A tryptophan on one helix of the target, a DUF2508 domain-containing protein from Bacillota, faces a 67-residue minibinder from a surface of mixed nonpolar and charged side chains. Every structure and outcome here is a computed prediction, and none has been measured.

The target sequence: MKSIWLNTIGSRVQDHTQAEKETLSILEQLDSARQEWINAQNYYDNVLDKDLIDHAAYLLKAAERKYIYLLKVAKEKGIRQHPF

The starting binder: SSEIYKMERKEVKKKLRKLAKKYGLSEEDAAKAFNEIYEEALNFLPEEGAIIRANFKVKEKILKLAQ

The two are predicted to dock like this:
Amino acid sequence: MKSIWLNTIGSRVQDHTQAEKETLSILEQLDSARQEWINAQNYYDNVLDKDLIDHAAYLLKAAERKYIYLLKVAKEKGIRQHPF
Amino acid sequence: SSEIYKMERKEVKKKLRKLAKKYGLSEEDAAKAFNEIYEEALNFLPEEGAIIRANFKVKEKILKLAQ
Repeated sequence: MKSIWLNTIGSRVQDHTQAEKETLSILEQLDSARQEWINAQNYYDNVLDKDLIDHAAYLLKAAERKYIYLLKVAKEKGIRQHPF
Repeated sequence: SSEIYKMERKEVKKKLRKLAKKYGLSEEDAAKAFNEIYEEALNFLPEEGAIIRANFKVKEKILKLAQ
């Protein structure tokens, strides 16, 4: 049997929990994007085949844009982060 | 050699100077471009990210000019 008091308390707890889930998701995406960017930079710095240089540059540019975007999202939401 | 984001700016610039010299390009221009891009990137990136971005853009330009 659910009481009206649990619904009220659960709603506020749910709102706080939802914000915590968003924060964790953004931090996880930032960490993943940071690692992708580092990996792409390592790939670009070590590519030996001239036919792959453009591919490596493309991957690096995409990873950079994704990371910068997620930093802006985190800043907009007031999320402190430190992947660098 | 593969972890640019952990390197000091001076070490990254030294590698870019060597790369520019390898292709007959100005070492001083490479270092200057790095500094300019690095400083601009600090407006929206943390320090290590700014180093990664500046390294990539200067290296990309050197390799394009060497073609």

That tryptophan is the target's W37, and the binder approaches it with its third helix and the loop just before. Each step makes one substitution in the parent sequence, meaning the best binder so far.

What happens with I52M, when the helix 3 isoleucine rests against the target's W37 and Q41? The variant scores above the starting design and becomes the parent sequence. Methionine keeps W37 and trades Q41 for the target's I38, while the binder's I4 and Y5 lose their contacts with Q41 and I38. A flexible, unbranched chain may settle more easily beside the tryptophan.

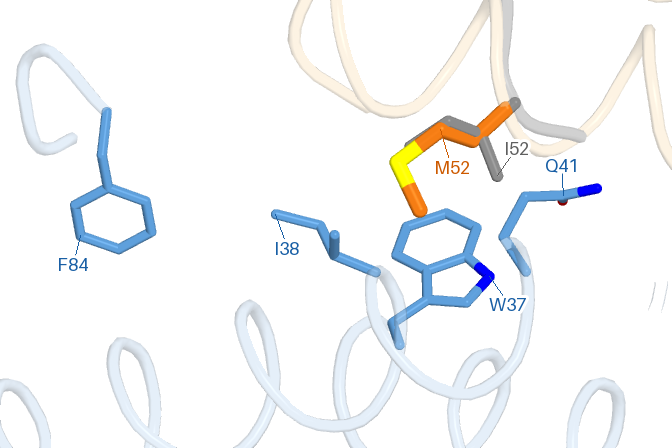
I52M, with the old side chain in gray, the new one in orange, and target residues W37, I38, Q41 and F84 in blue. In every panel, a dashed line is a polar contact in that particular model; the text follows the consensus of the predictions, so the two can differ.

The binder's K59, in helix 3, lies against the target's Y44 and forms a salt bridge with its D45, so how does K59R fare? It is predicted to bind more weakly. Arginine keeps both interactions and also presses against D45, so the contacts do not explain the drop.

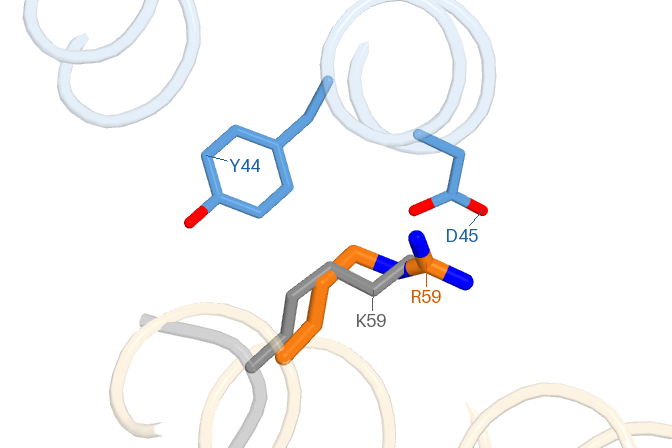
K59R beside the target's Y44 and D45.

And K59D, which reverses the charge of that partner of Y44 and D45? This scores below the parent sequence too. Aspartate makes no lasting contact, and the binder sits differently on the target, perhaps because repulsion from D45 replaces the salt bridge.

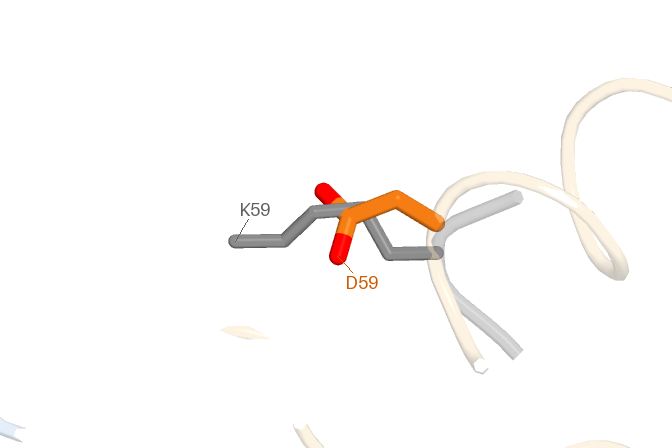
K59D, with the old binder laid onto the new pose and no target residue near enough to draw.

What does N43T do at a helix 2 position with no stable contact to the target? It scores about level with the parent sequence, which stays as it is. Threonine does not engage the target either, which probably explains the indifference.

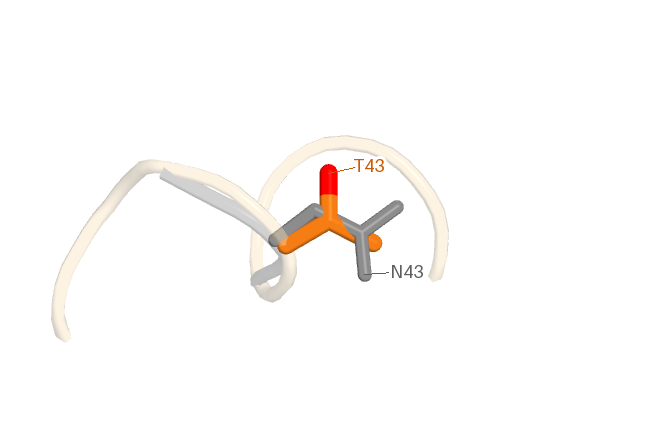
N43T, with no target residue within drawing distance.

The binder's loop residue L45 nestles among the target's W37, Y67 and I68, so what comes of L45W? Predicted binding is far weaker. The binder can no longer be placed with confidence, which suggests that this nonpolar patch cannot accommodate so large a ring system.

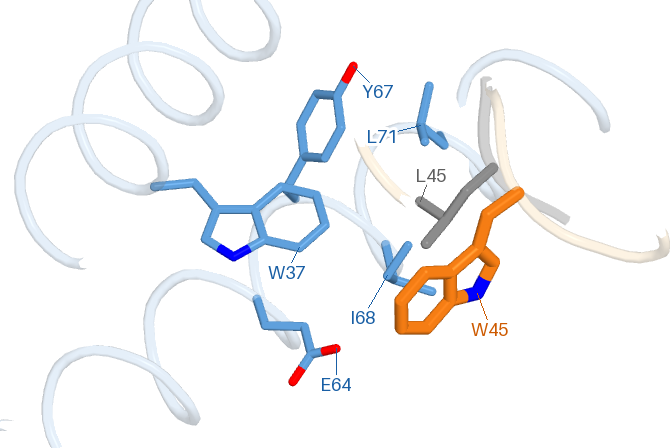
L45W among the target's W37, E64, Y67, I68 and L71.

How about E60S, where the helix 3 glutamate forms a salt bridge with the target's K61? It scores far below the parent sequence. Residue 60 now makes a backbone hydrogen bond with the target's Y44. The binder's M7 and M52 reach the target's Q41 and its N55 hydrogen-bonds to the target's D45, while L45 slips off I68. The new contacts apparently cannot make up for the lost charge pair and the loosened loop.

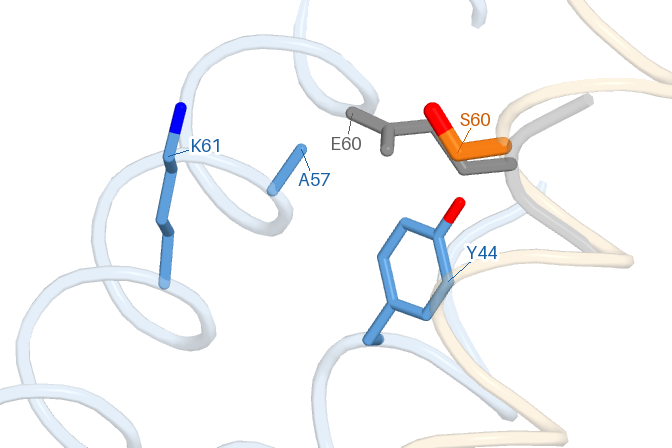
E60S with the target's Y44, A57 and K61.

What if M52Y puts an aromatic ring where methionine touches the target's W37 and I38? The design is predicted to bind far more weakly. Tyrosine keeps W37 but meets the target's F84 in place of I38, which the binder's Y5 picks up. A rigid ring probably cannot follow this surface as methionine does.

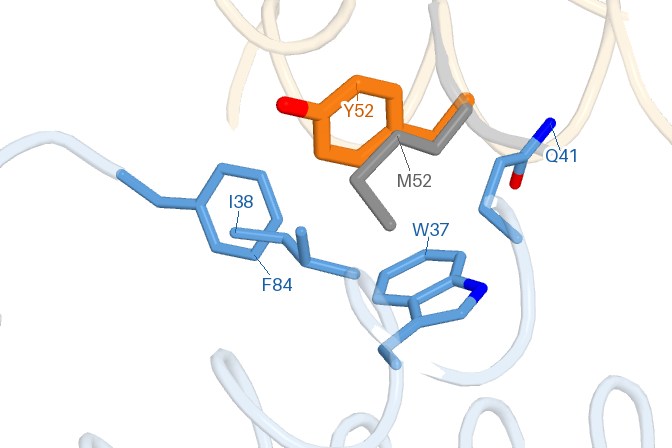
M52Y near the target's W37, I38, Q41 and F84.

In helix 3, the binder's R53 leans on the target's E64 and forms a salt bridge with it, so where does R53N land? It scores below the parent sequence. Asparagine still hydrogen-bonds to E64, but a short, neutral amide is likely a poorer partner for a carboxylate than a long, positive side chain.

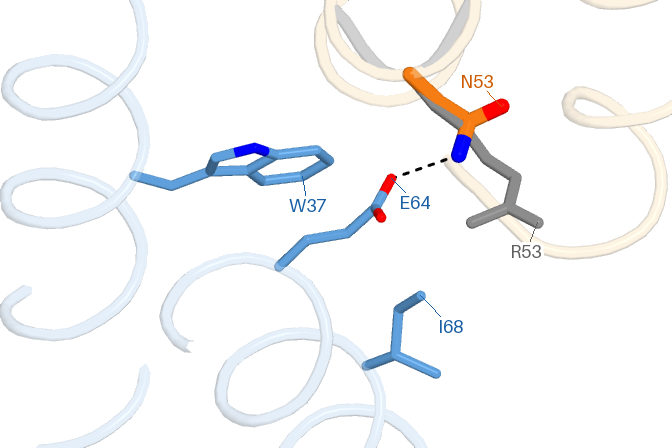
R53N with the target's W37, E64 and I68.

Does P46V matter, given that this loop proline only grazes the target's Y67 and L71? The variant scores far below the parent sequence, and no reliable bound arrangement emerges. Proline restricts the backbone, so its value may lie in shaping the loop that presents the neighboring L45.

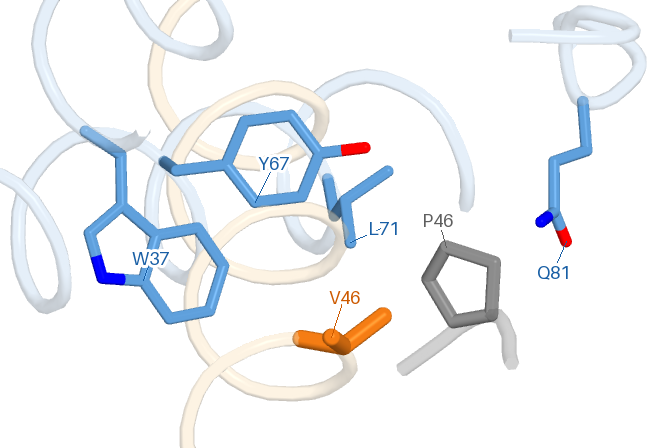
P46V laid onto the earlier design's pose, near the target's W37, Y67, L71 and Q81.

What of L45N, a polar residue of similar size in place of the leucine against the target's W37, Y67 and I68? Binding is predicted to be far weaker, with the binder's position left uncertain. An amide is costly to bury among nonpolar groups, so this spot seems to need hydrophobic character as well as a suitable size.

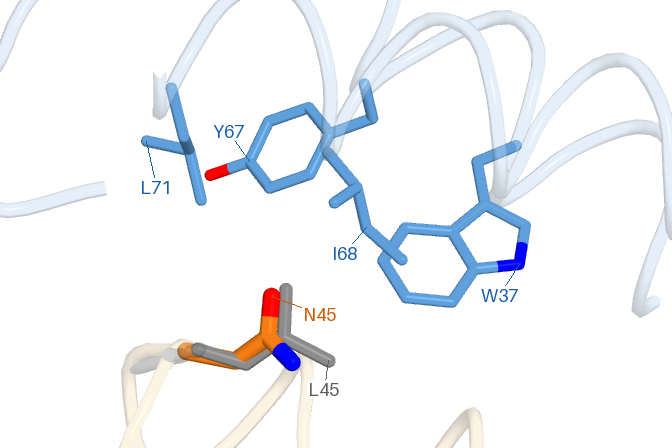
L45N laid onto the earlier design's pose, with the target's W37, Y67, I68 and L71.

How does the binder take R53P, which replaces the arginine paired with the target's E64? It scores far below the parent sequence and has no dependable placement. Like asparagine, proline removes the charge, but it also lacks the backbone NH that a helix uses, and a distorted helix 3 could account for the larger fall.

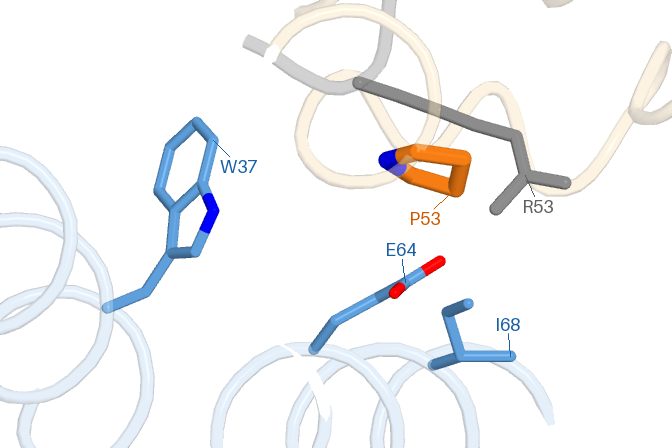
R53P near the target's W37, E64 and I68.

What follows when E60R turns the binder's partner for the target's K61 from negative to positive? Far weaker binding is predicted. Arginine forms a salt bridge with the target's D54 instead and lies against its A57. Taken with the serine result, this suggests that the pairing with K61 in particular matters, and that a bridge elsewhere is no replacement.

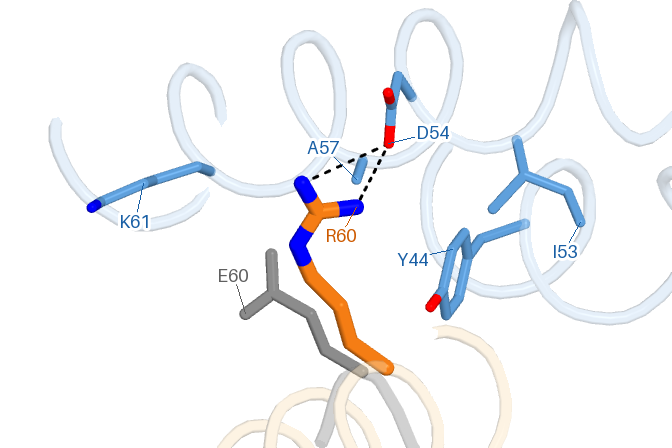
E60R among the target's Y44, I53, D54, A57 and K61.

And M52E, which brings a charge to where methionine meets the target's W37 and I38? This variant scores far below the parent sequence, with no trustworthy model of the complex. Glutamate is also unbranched, but its carboxylate would presumably have to shed water against nonpolar neighbors.

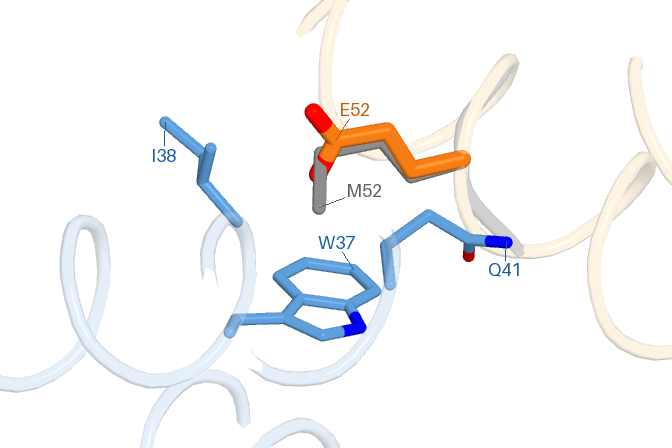
M52E laid onto the earlier design's pose, beside the target's W37, I38 and Q41.

What should we expect of Y23W, at a helix 1 tyrosine with no stable contact to the target? It is predicted to bind far more tightly and becomes the parent sequence, carrying I52M with it. The tryptophan makes no lasting contact either. Elsewhere, the binder's I4 regains the target's Q41 and its Y5 meets the target's I38 and F84, while its E48 loses a salt bridge to the target's R34. The effect looks indirect, perhaps through how the binder's helices fit together, though the contacts do not establish the cause.

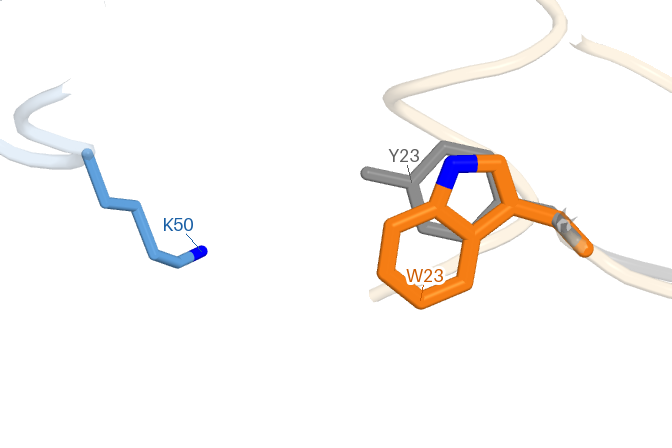
Y23W with the target's K50.

The binder's F56, in helix 3, sits among the target's Y44, A57, L60 and K61, so what does F56R bring? It scores far below the new parent sequence. Arginine keeps L60 and K61 and forms a salt bridge with the target's E64, but gives up Y44 and A57 and puts its positive charge near K61. The binder's E60 loses its bridge to K61, and its I4 and Y5 leave the target's Q41 and F84. Lost aromatic packing and charge repulsion probably both contribute.

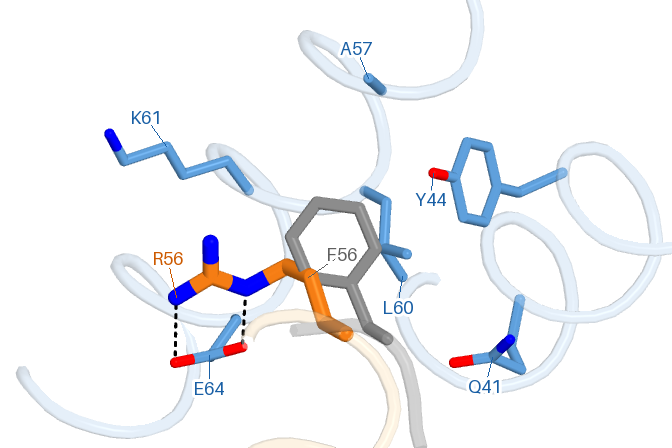
F56R among the target's Q41, Y44, A57, L60, K61 and E64.

With methionine now touching the target's W37, I38, Q41 and F84, what does the reversion M52I do? The prediction is for far weaker binding. Isoleucine holds only W37 and Q41. The binder's E48 recovers its bridge to the target's R34, but its I4 and Y5 lose Q41 and F84. As in the first step, methionine's reach and flexibility appear to suit this surface.

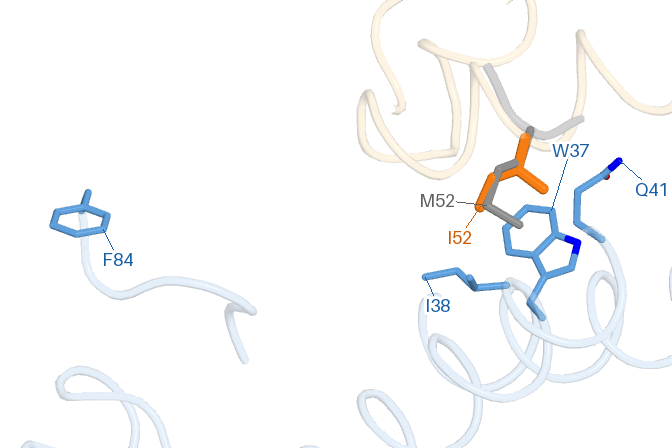
M52I beside the target's W37, I38, Q41 and F84.

How does L45F compare with the leucine lodged against the target's W37, Y67 and I68? It scores far below the parent sequence, and where the binder sits becomes unclear. Phenylalanine is nonpolar and smaller than tryptophan, so the patch seems to select for leucine's compact, branched shape as well as its greasiness.

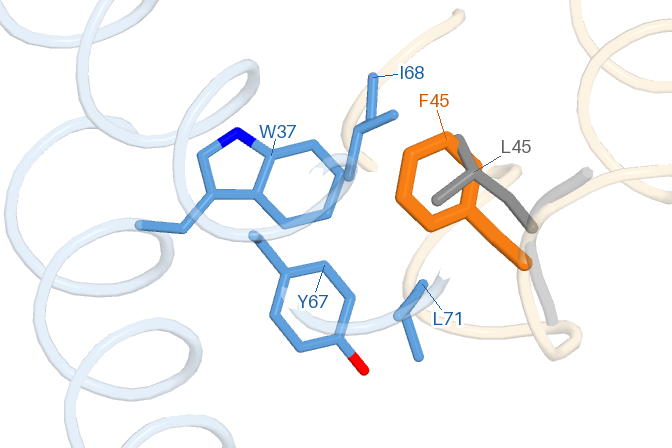
L45F with the target's W37, Y67, I68 and L71.

What about S1L, at the binder's N-terminal serine, which just brushes the target's N46? It is predicted to bind more weakly. Leucine also only brushes N46, while the binder's I4 and M52 both lose the target's Q41. A small shift of the N-terminal segment may be responsible.

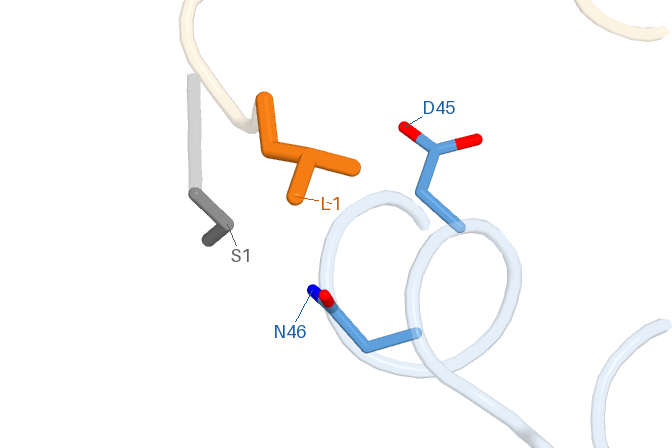
S1L near the target's D45 and N46.

The best design overall carries I52M and Y23W. It scores far above the starting binder, and its interface is predicted with confidence.

Its sequence: SSEIYKMERKEVKKKLRKLAKKWGLSEEDAAKAFNEIYEEALNFLPEEGAIMRANFKVKEKILKLAQ

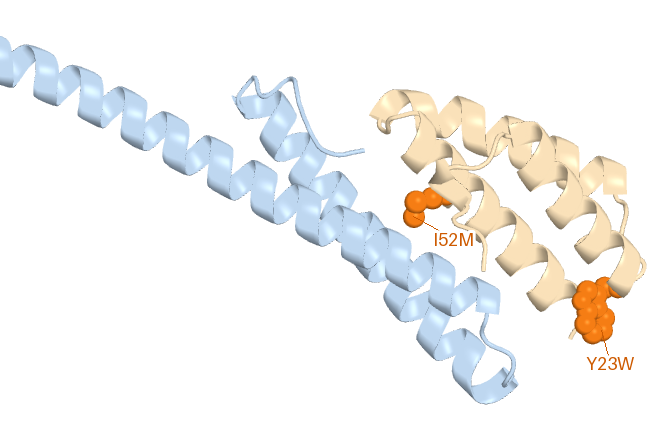
The whole final complex, with the target in pale blue, the binder in pale orange, and the side chains changed by I52M and Y23W as orange spheres.

So what does this target want from a binder? Around its W37, the predictions favor nonpolar side chains of particular shapes: leucine at binder position 45, proline beside it at 46, and flexible methionine at 52. Further along, they favor phenylalanine at 56 against the target's Y44, A57, L60 and K61, surrounded by complementary charges, with the binder's R53, K59 and E60 facing the target's E64, D45 and K61 respectively. Away from direct contact, they prefer tryptophan to tyrosine at 23.

The predictions disfavor aromatic or polar replacements at 45 and 52, a positive charge at 56, proline within helix 3 at 53, and leucine at the N-terminus. They also count against removing or reversing the paired charges, even when the replacement finds a new hydrogen bond or salt bridge of its own.